Side-chain changes in a nanobody designed against a DUF982 protein

The target is a DUF982 domain-containing protein from Mesorhizobium, and the sequence used here may be just one domain of it. The site is mostly helical and mixes hydrophobic side chains with polar and charged ones.

Target sequence: MQDQRFETPVRVALGKSGHTIYTVDRVAQAADILLNRWLASPGKKHTAARKACLSVLQRLGAVRHARKAFDEAAAEAGILVEHDPFG

The binder is a nanobody (VHH) of 120 residues, with this starting sequence: QVQLQESGGGLVQPGGSLRLSCAASGFTSNLFSMSWVRQAPGEGREWVSSILWFFGTTYYADSVKGRFTIARDNVKNTLYLLMDSLKSDDTAVYYCARTDFLDDDLSPSWGQGTQVTVSS

In silico complex, binder last:
């Protein structure tokens, strides 16, 4: 399986207290985070992101769509780290 | 119904090695991920390593990268964690977990855990 790459990374705050910032630039990495490292209760955007990432991994979907879905899931969960000078 | 059973834990000296196993049964799909998560006394659960089962892609926490290796055996439906260069900070109960891509409630299946103790 190829490890497809986002055009621009999505940054997320993970870990015990949310202090670990990950720069996510691969679809498989996003899928791993959604499945195995998601601390908040999954919402509608989480389900959409998992399906979008799976579609790309199966070579049926667009990387651009998976990135958008992952970004929206991270925002919904409050872990999205945008252009934030505080870190 | 998915059933997971860990084994291989034990007491080991710093610098030592252990291999954990997680035998899985009851699979009806190959679109899932499996992971190792550990919990030290008085602490929350800490993700250690994951594998996207069908795709074979692996990931590691920074604290274990280069020392631990996750692996799968598709024939035996068994997940492994090879732990080398063990430190006292690795002391914890280690759980295996399975999460399906398409499960709407996203409730992981968990094993019972196996204790790893690293002390001199």
């Amino acid at each position: 399986m190829q490890d497809q790459r986002f055009e621009t990374p999505v940054r997320v705050a993970l870990g015990k207290s949310g202090h670990t910032i990950y720069t996510v630039d691969r679809v498989a990495q996003a899928a791993d985070i959604l499945l195995n490292r998601w601390l908040a209760s999954p919402g509608k955007k989480h389900t959409a992101a998992r399906k979008a990432c799976l579609s790309v991994l199966q070579r049926l979907g667009a990387v651009r769509h998976a990135r958008k879905a992952f970004d929206e899931a991270a925002a919904e969960a409050g872990i999205l780290v945008e252009h934030d000078p505080f870190g | 119904q998915v059933q997971l059973q860990e084994s291989g834990g034990g007491l080991v000296q710093p610098g030592g090695s252990l291999r954990l196993s997680c035998a899985a049964s009851g699979f009806t799909s190959n679109l899932f991920s499996m992971s190792w998560v550990r919990q030290a006394p008085g602490e929350g659960r800490e993700w250690v390593s994951s594998i996207l089962w069908f795709f074979g892609t692996t990931y590691y926490a920074d604290s274990v990268k280069g020392r631990f290796t996750i692996a799968r055996d598709n024939v035996k439906n068994t997940l492994y964690l090879l732990m080398d260069s063990l430190k006292s900070d690795d002391t914890a109960v280690y759980y295996c977990a399975r999460t399906d891509f398409l499960d709407d409630d996203l409730s992981p299946s968990w094993g019972q855990g196996t204790q790893v103790t690293v002390s001199s």

Residues are numbered sequentially along each chain, not by an antibody scheme. On the target, the site covers helical stretches from A28 to N36 and from H46 to Q58, with R37 and P42 in the loop between them. The binder meets it mainly through its variable loops, CDR1, CDR2 and CDR3. Every structure and every verdict on binding here comes from computation, not measurement. Each variant is made from, and compared with, the current lead, which at first is the starting design.

1. Does S33R leave the nanobody's predicted binding better or worse than that of the current lead? Far worse. In CDR1, S33 rests against target L35 and hydrogen-bonds to target N36. With arginine there, no reliable bound arrangement emerges. A likely reason is that this close approach suits a small hydroxyl group and has no room for a long, charged side chain. S33 stays.

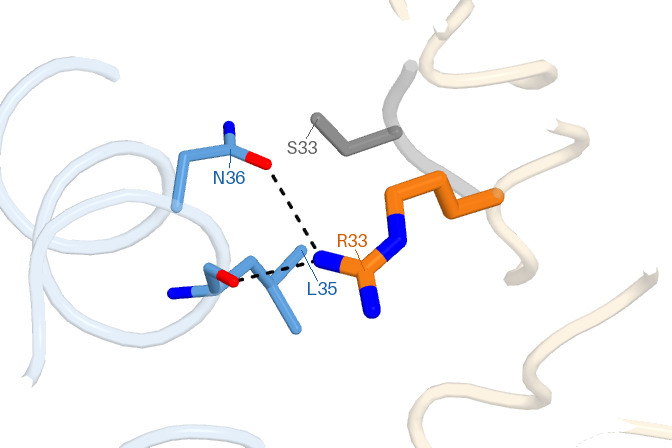
S33R beside target L35 and N36, with the old side chain in gray, the new one in orange and the target's residues in blue. Only one of the repeated predictions is pictured each time, with dashes for its possible hydrogen bonds; the text follows the consensus of the predictions, so the two can differ.

2. Does Y59F/T99D make the nanobody less effective at binding in the model? No, it is about equally effective. In CDR2, position 59 gives up its hydroxyl and its hydrogen bonds to the backbone of target A28 and Q29, but the ring lies against both residues and target D32. In CDR3, position 99 still touches target L35 but no longer bonds to its backbone. Elsewhere, binder F55 reaches target Q58 and the backbone of binder D100 bonds to target R50, which may offset the losses. Neither change is kept.

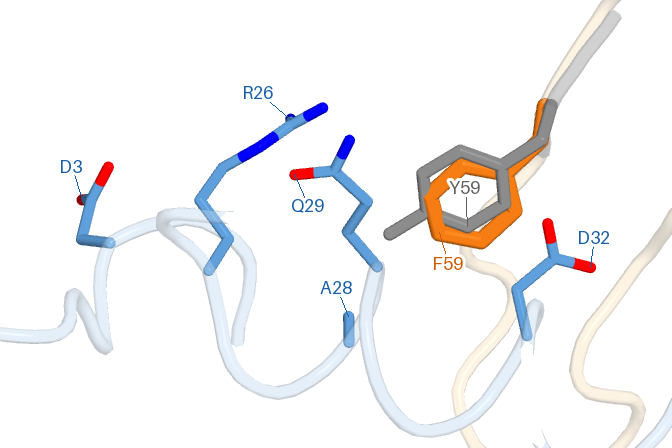
Y59F with target D3, R26, A28, Q29 and D32.

3. Is F101E/D104Q predicted to favor or disfavor binding? It strongly disfavors it. In CDR3, F101 sits on a hydrophobic patch formed by target A31, L35, L54 and L57, while its backbone bonds to target R50. Binder D104 only grazes target T47, R50 and K51. The variant cannot be placed on the target with any certainty. Putting a charge on the hydrophobic patch is the likelier cause, although the pair does not separate the two effects. Both changes are dropped.

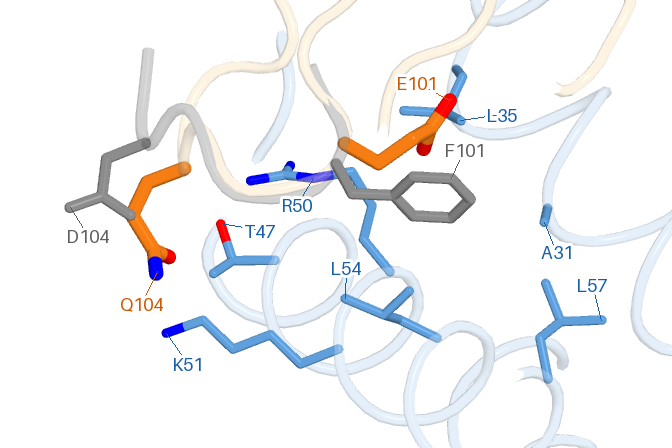
F101E/D104Q laid onto the earlier design's pose, with target A31, L35, T47, R50, K51, L54 and L57.

4. Is L31T/D104W harmful or helpful to the modelled complex? Helpful. Threonine at CDR1 position 31 touches target L54, just as leucine does. Tryptophan at 104 stays on the margin, brushing target T47 and R50 and losing the aspartate's faint contact with target K51. These contacts do not explain the gain, and neither change can take the credit alone. The variant becomes the current lead.

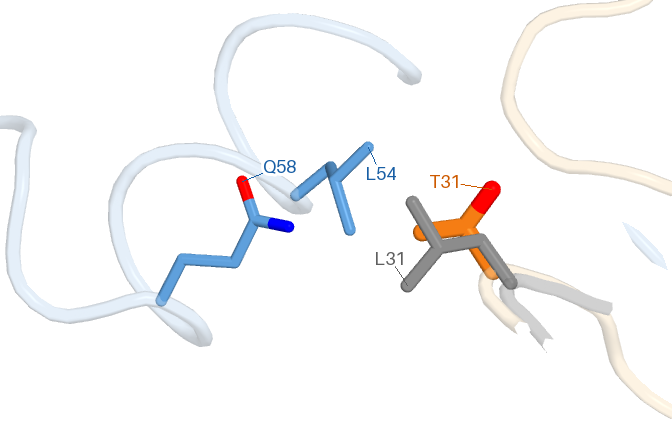
L31T with target L54 and Q58.

5. True or false: S50H/L106E is predicted to bind less tightly than the current lead? True, and by a wide margin. In CDR2, S50 hydrogen-bonds to target D32 and N36, and in CDR3, L106 lies against target P42, H46 and R50. The variant yields no trustworthy complex. Histidine may be too bulky for the serine's polar niche, and glutamate may be a poor substitute for leucine's nonpolar surface. Either or both could be responsible, and neither is kept.

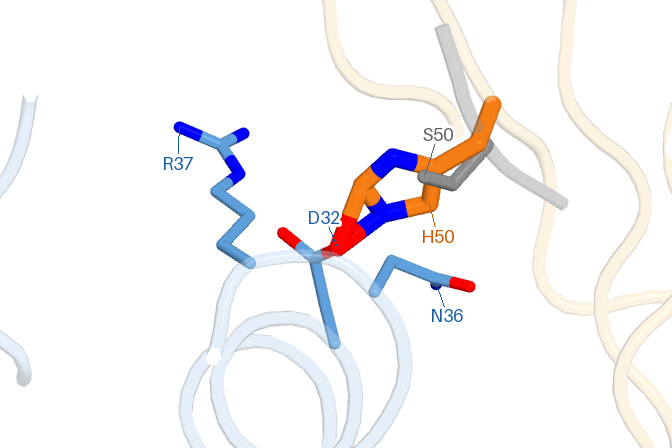
S50H with target D32, N36 and R37.

6. Does Y59F/W104D leave computed binding better or worse? Better. Binder F59 keeps the ring's contacts with target A28, Q29 and D32, without the tyrosine's hydrogen bonds. Position 104 returns to aspartate and again comes just within reach of target K51, as well as T47 and R50. An acidic side chain plausibly suits those lysine and arginine neighbors, though the contacts are faint and the changes come together. Both enter the current lead, which now differs from the start by L31T/Y59F.

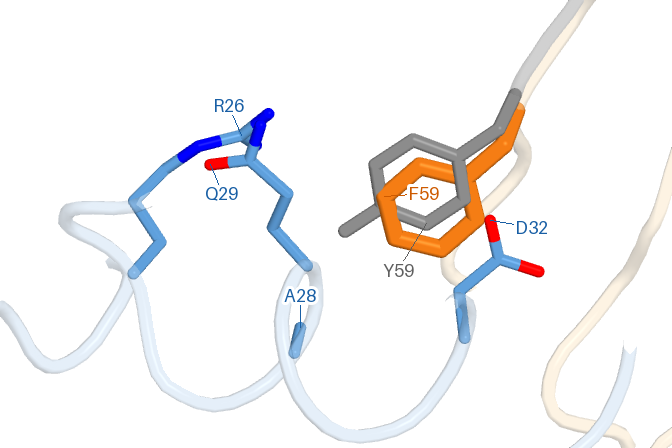
Y59F with target R26, A28, Q29 and D32.

7. Does F101Q favor or disfavor binding in the prediction? It disfavors it heavily. The change removes the ring that spans target A31, L35, L54 and L57, and no convincing binding mode remains. Glutamine is uncharged and is the only change, so the damage at this position does not require a negative charge. Losing a large hydrophobic group appears to be enough. F101 stays.

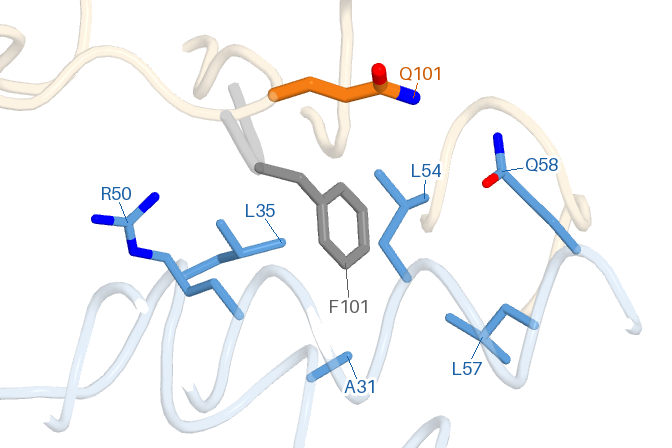
F101Q laid onto the earlier design's pose, with target A31, L35, R50, L54, L57 and Q58.

8. Is L106F expected to harm or help the complex? It helps. Phenylalanine keeps the leucine's contacts with target P42, H46 and R50 and extends to target L35. Other CDR3 residues gain hydrogen bonds: T99 to target N36 and the backbone of target L35, and D100, through its own backbone, to target R50. The larger ring seems to fill this part of the site more fully and may settle the loop around it. This variant becomes the current lead.

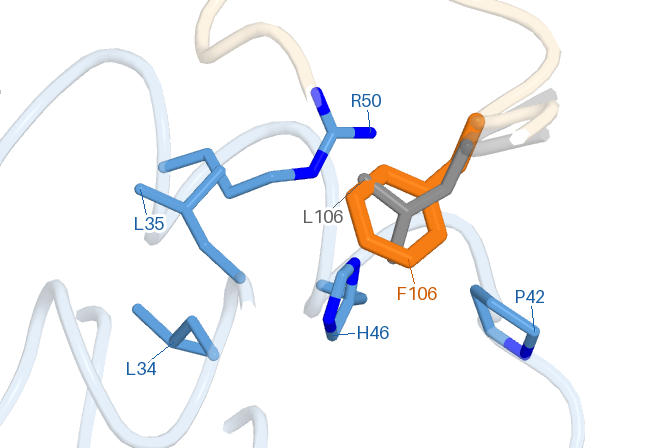
L106F with target L34, L35, P42, H46 and R50.

9. True or false: T31A binds less tightly than the current lead in the model? False; predicted binding is roughly equal. Alanine still touches target L54, and binder T57 picks up a contact with target A28. The threonine's hydroxyl therefore seems dispensable, with a small side chain sufficient here. The current lead retains T31.

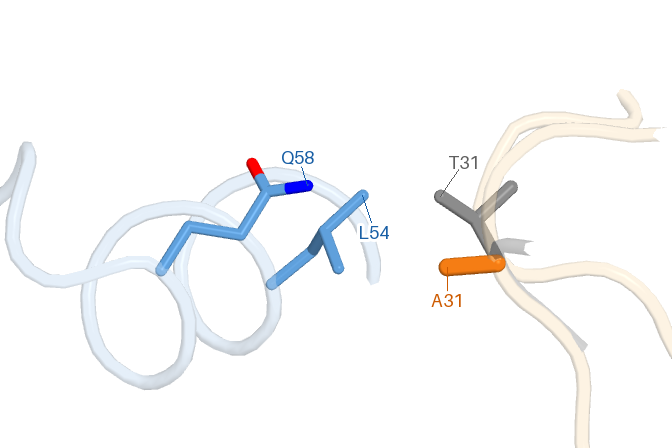
T31A with target L54 and Q58.

10. Is D100E/L102A predicted to make the nanobody a less effective binder? No, it does about as well. Binder position 100 bonds to target R50 through its backbone, which glutamate can do as readily as aspartate. Shortening binder L102 loses the contact with target L54 but keeps the one with target K51. These CDR3 positions appear more forgiving than F101 between them. Neither change is carried forward.

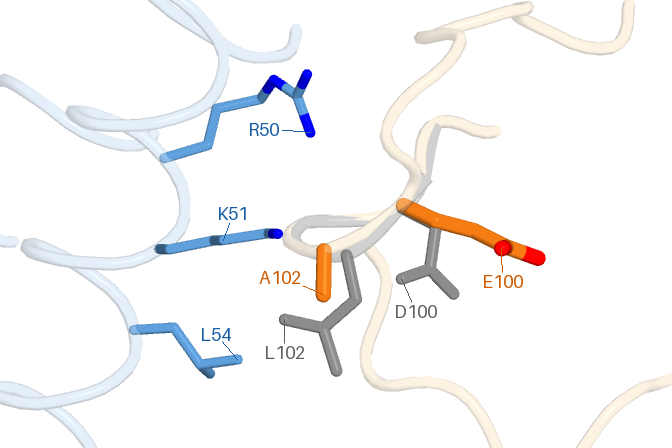
D100E/L102A with target R50, K51 and L54.

11. Does F106E favor or disfavor modelled binding? It disfavors it. Where the ring presses against target L35, P42, H46 and R50, glutamate only skims P42 and R50. The losses spread along CDR3: the hydrogen bonds from T99 to target N36 and from the F101 backbone to target R50 disappear, as does the contact of L102 with target K51. Any attraction to the nearby arginine apparently fails to replace nonpolar packing. F106 stays.

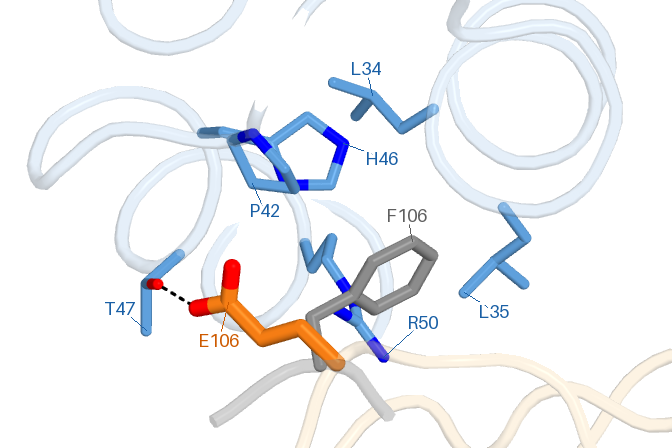
F106E with target L34, L35, P42, H46, T47 and R50.

12. Is T99L/L102N harmful or helpful to the predicted complex? Very harmful. Leucine at 99 still touches target L35 but has no hydroxyl to bond with that residue's backbone or with target N36. Asparagine at 102 trades packing against target K51 and L54 for glancing contacts. Since variants with D99 or A102 are tolerated, the trouble may be nonpolar bulk at 99, a polar amide at 102, or both. The current lead is unchanged.

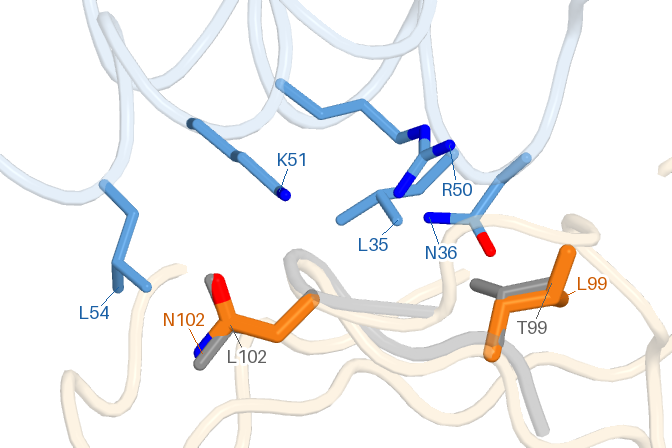
T99L/L102N with target L35, N36, R50, K51 and L54.

13. Does L52F/F59Y leave expected binding better or worse? Far worse. In CDR2, L52 touches only target A28, whereas phenylalanine also reaches target A31, D32 and L35. Binder Y59 adds a hydrogen bond to the backbone of target Q29, framework W47 meets target N36, and the backbone of binder D104 bonds to target T47. These added contacts do not explain the decline. One possibility is that a ring at 52 crowds the helix. Both changes are dropped.

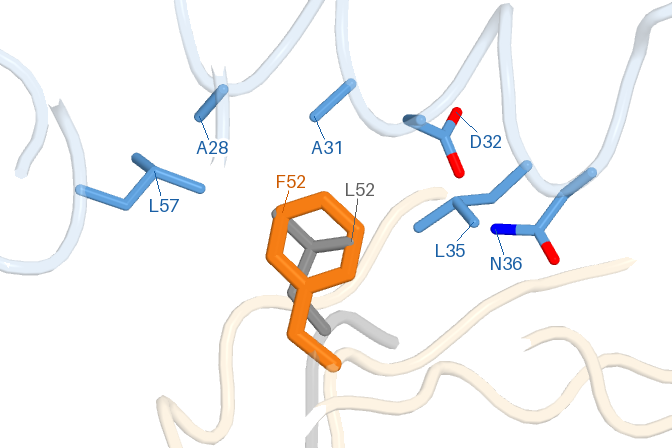
L52F with target A28, A31, D32, L35, N36 and L57.

14. Does F55L render the nanobody less effective in the computed complex? No, it is about as effective. In CDR2, F55 lies across target L54, L57 and Q58, while leucine reaches only L57. The binder's neighboring F54 gains contacts with target L54 and L57, which may compensate. Binder W47 also meets target N36, and binder L102 loses touch with target K51. The current lead keeps F55.

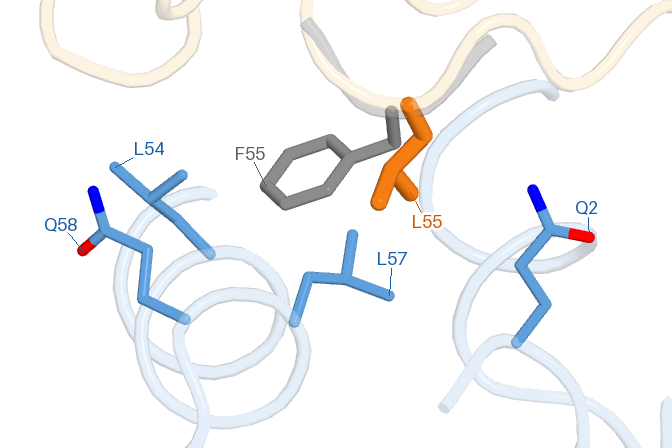
F55L with target Q2, L54, L57 and Q58.

15. True or false: T57S/F59Y is predicted to bind less tightly than the current lead? False; the two are roughly level. CDR2 position 57 hardly reaches target A28 with either side chain. Binder Y59 keeps the ring's contacts and bonds to the backbone of target A28 and Q29, while binder S50 loses its hydrogen bond to target N36. The exchange brings no clear benefit, and neither change is kept.

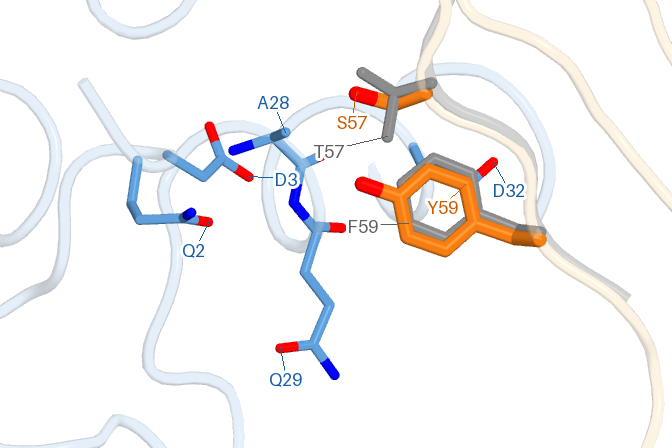
T57S/F59Y with target Q2, D3, A28, Q29 and D32.

16. Is F101N expected to favor or disfavor binding? It strongly disfavors it. Without the ring against target A31, L35, L54 and L57, the model again finds no dependable way to seat the nanobody. Asparagine is short and polar, and it fares like glutamine and the glutamate-containing variant. All three results suggest that this patch needs a substantial hydrophobic partner. F101 stays.

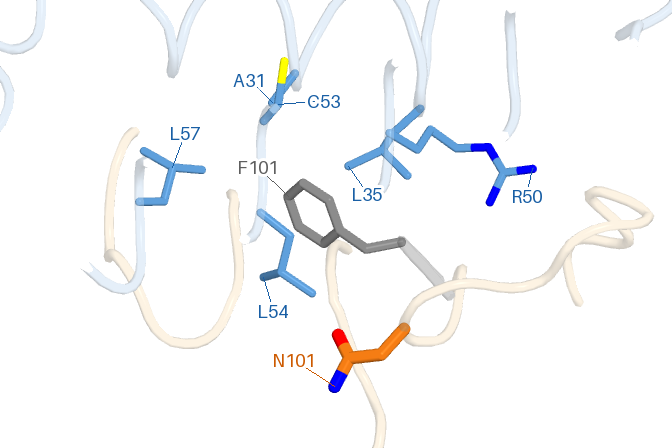
F101N laid onto the earlier design's pose, with target A31, L35, R50, C53, L54 and L57.

17. Is F59Y on its own harmful or helpful to the modelled complex? Neither; it is roughly neutral. Both rings lie against target A28, Q29 and D32, and the tyrosine's hydrogen bonds to the target backbone bring no evident advantage, perhaps because they merely replace bonds to water. This points to L52F as the main liability in variant 13. It also hints that W104D matters in variant 6, although the background there differs. F59 stays.

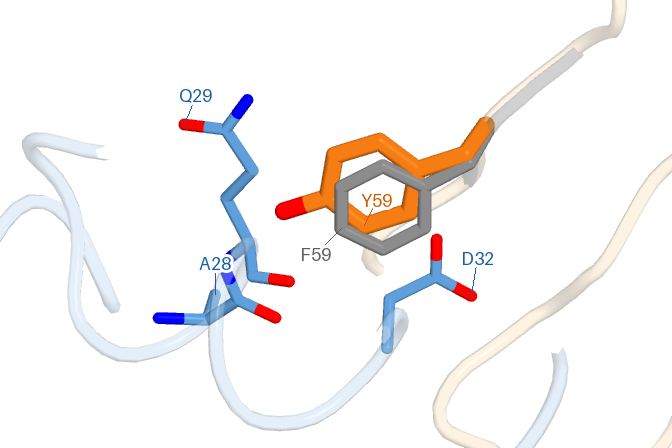
F59Y with target A28, Q29 and D32.

The best design overall is variant 8, which differs from the start by L31T/Y59F/L106F. It is predicted to bind far better than the starting design, and its interface is modelled with confidence.

Final sequence: QVQLQESGGGLVQPGGSLRLSCAASGFTSNTFSMSWVRQAPGEGREWVSSILWFFGTTFYADSVKGRFTIARDNVKNTLYLLMDSLKSDDTAVYYCARTDFLDDDFSPSWGQGTQVTVSS

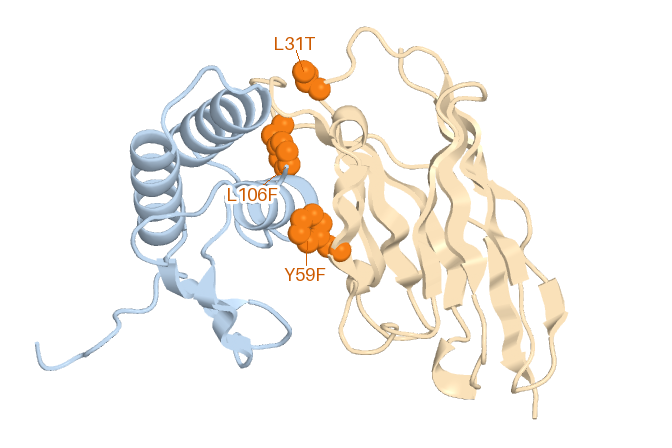
The whole final complex, with the target in pale blue, the binder in pale orange and the side chains that differ from the start as orange spheres.

What does this target want from a binder? The predictions favor hydrophobic anchors in CDR3: F101 on target A31, L35, L54 and L57, and F106 against target L35, P42, H46 and R50. At 106, phenylalanine does better than either leucine or glutamate. Beside these anchors, they favor small polar side chains, with binder S33, S50 and T99 all hydrogen-bonding to target N36. The CDR3 backbone engages target R50, and in the final model binder D104 forms a salt bridge with target K51.

Around this core, the predictions allow more freedom. Binder position 59 takes phenylalanine or tyrosine, 55 takes phenylalanine or leucine, and 31 takes threonine or alanine. They argue most clearly against polar replacements at 101, glutamate at 106 and arginine at 33, and by inference against phenylalanine at 52. Histidine at 50, leucine at 99 and asparagine at 102 are suspect, though each appears only in a pair. Overall, predicted binding appears to depend more on matching each side chain's size and polarity to its surroundings than on adding contacts.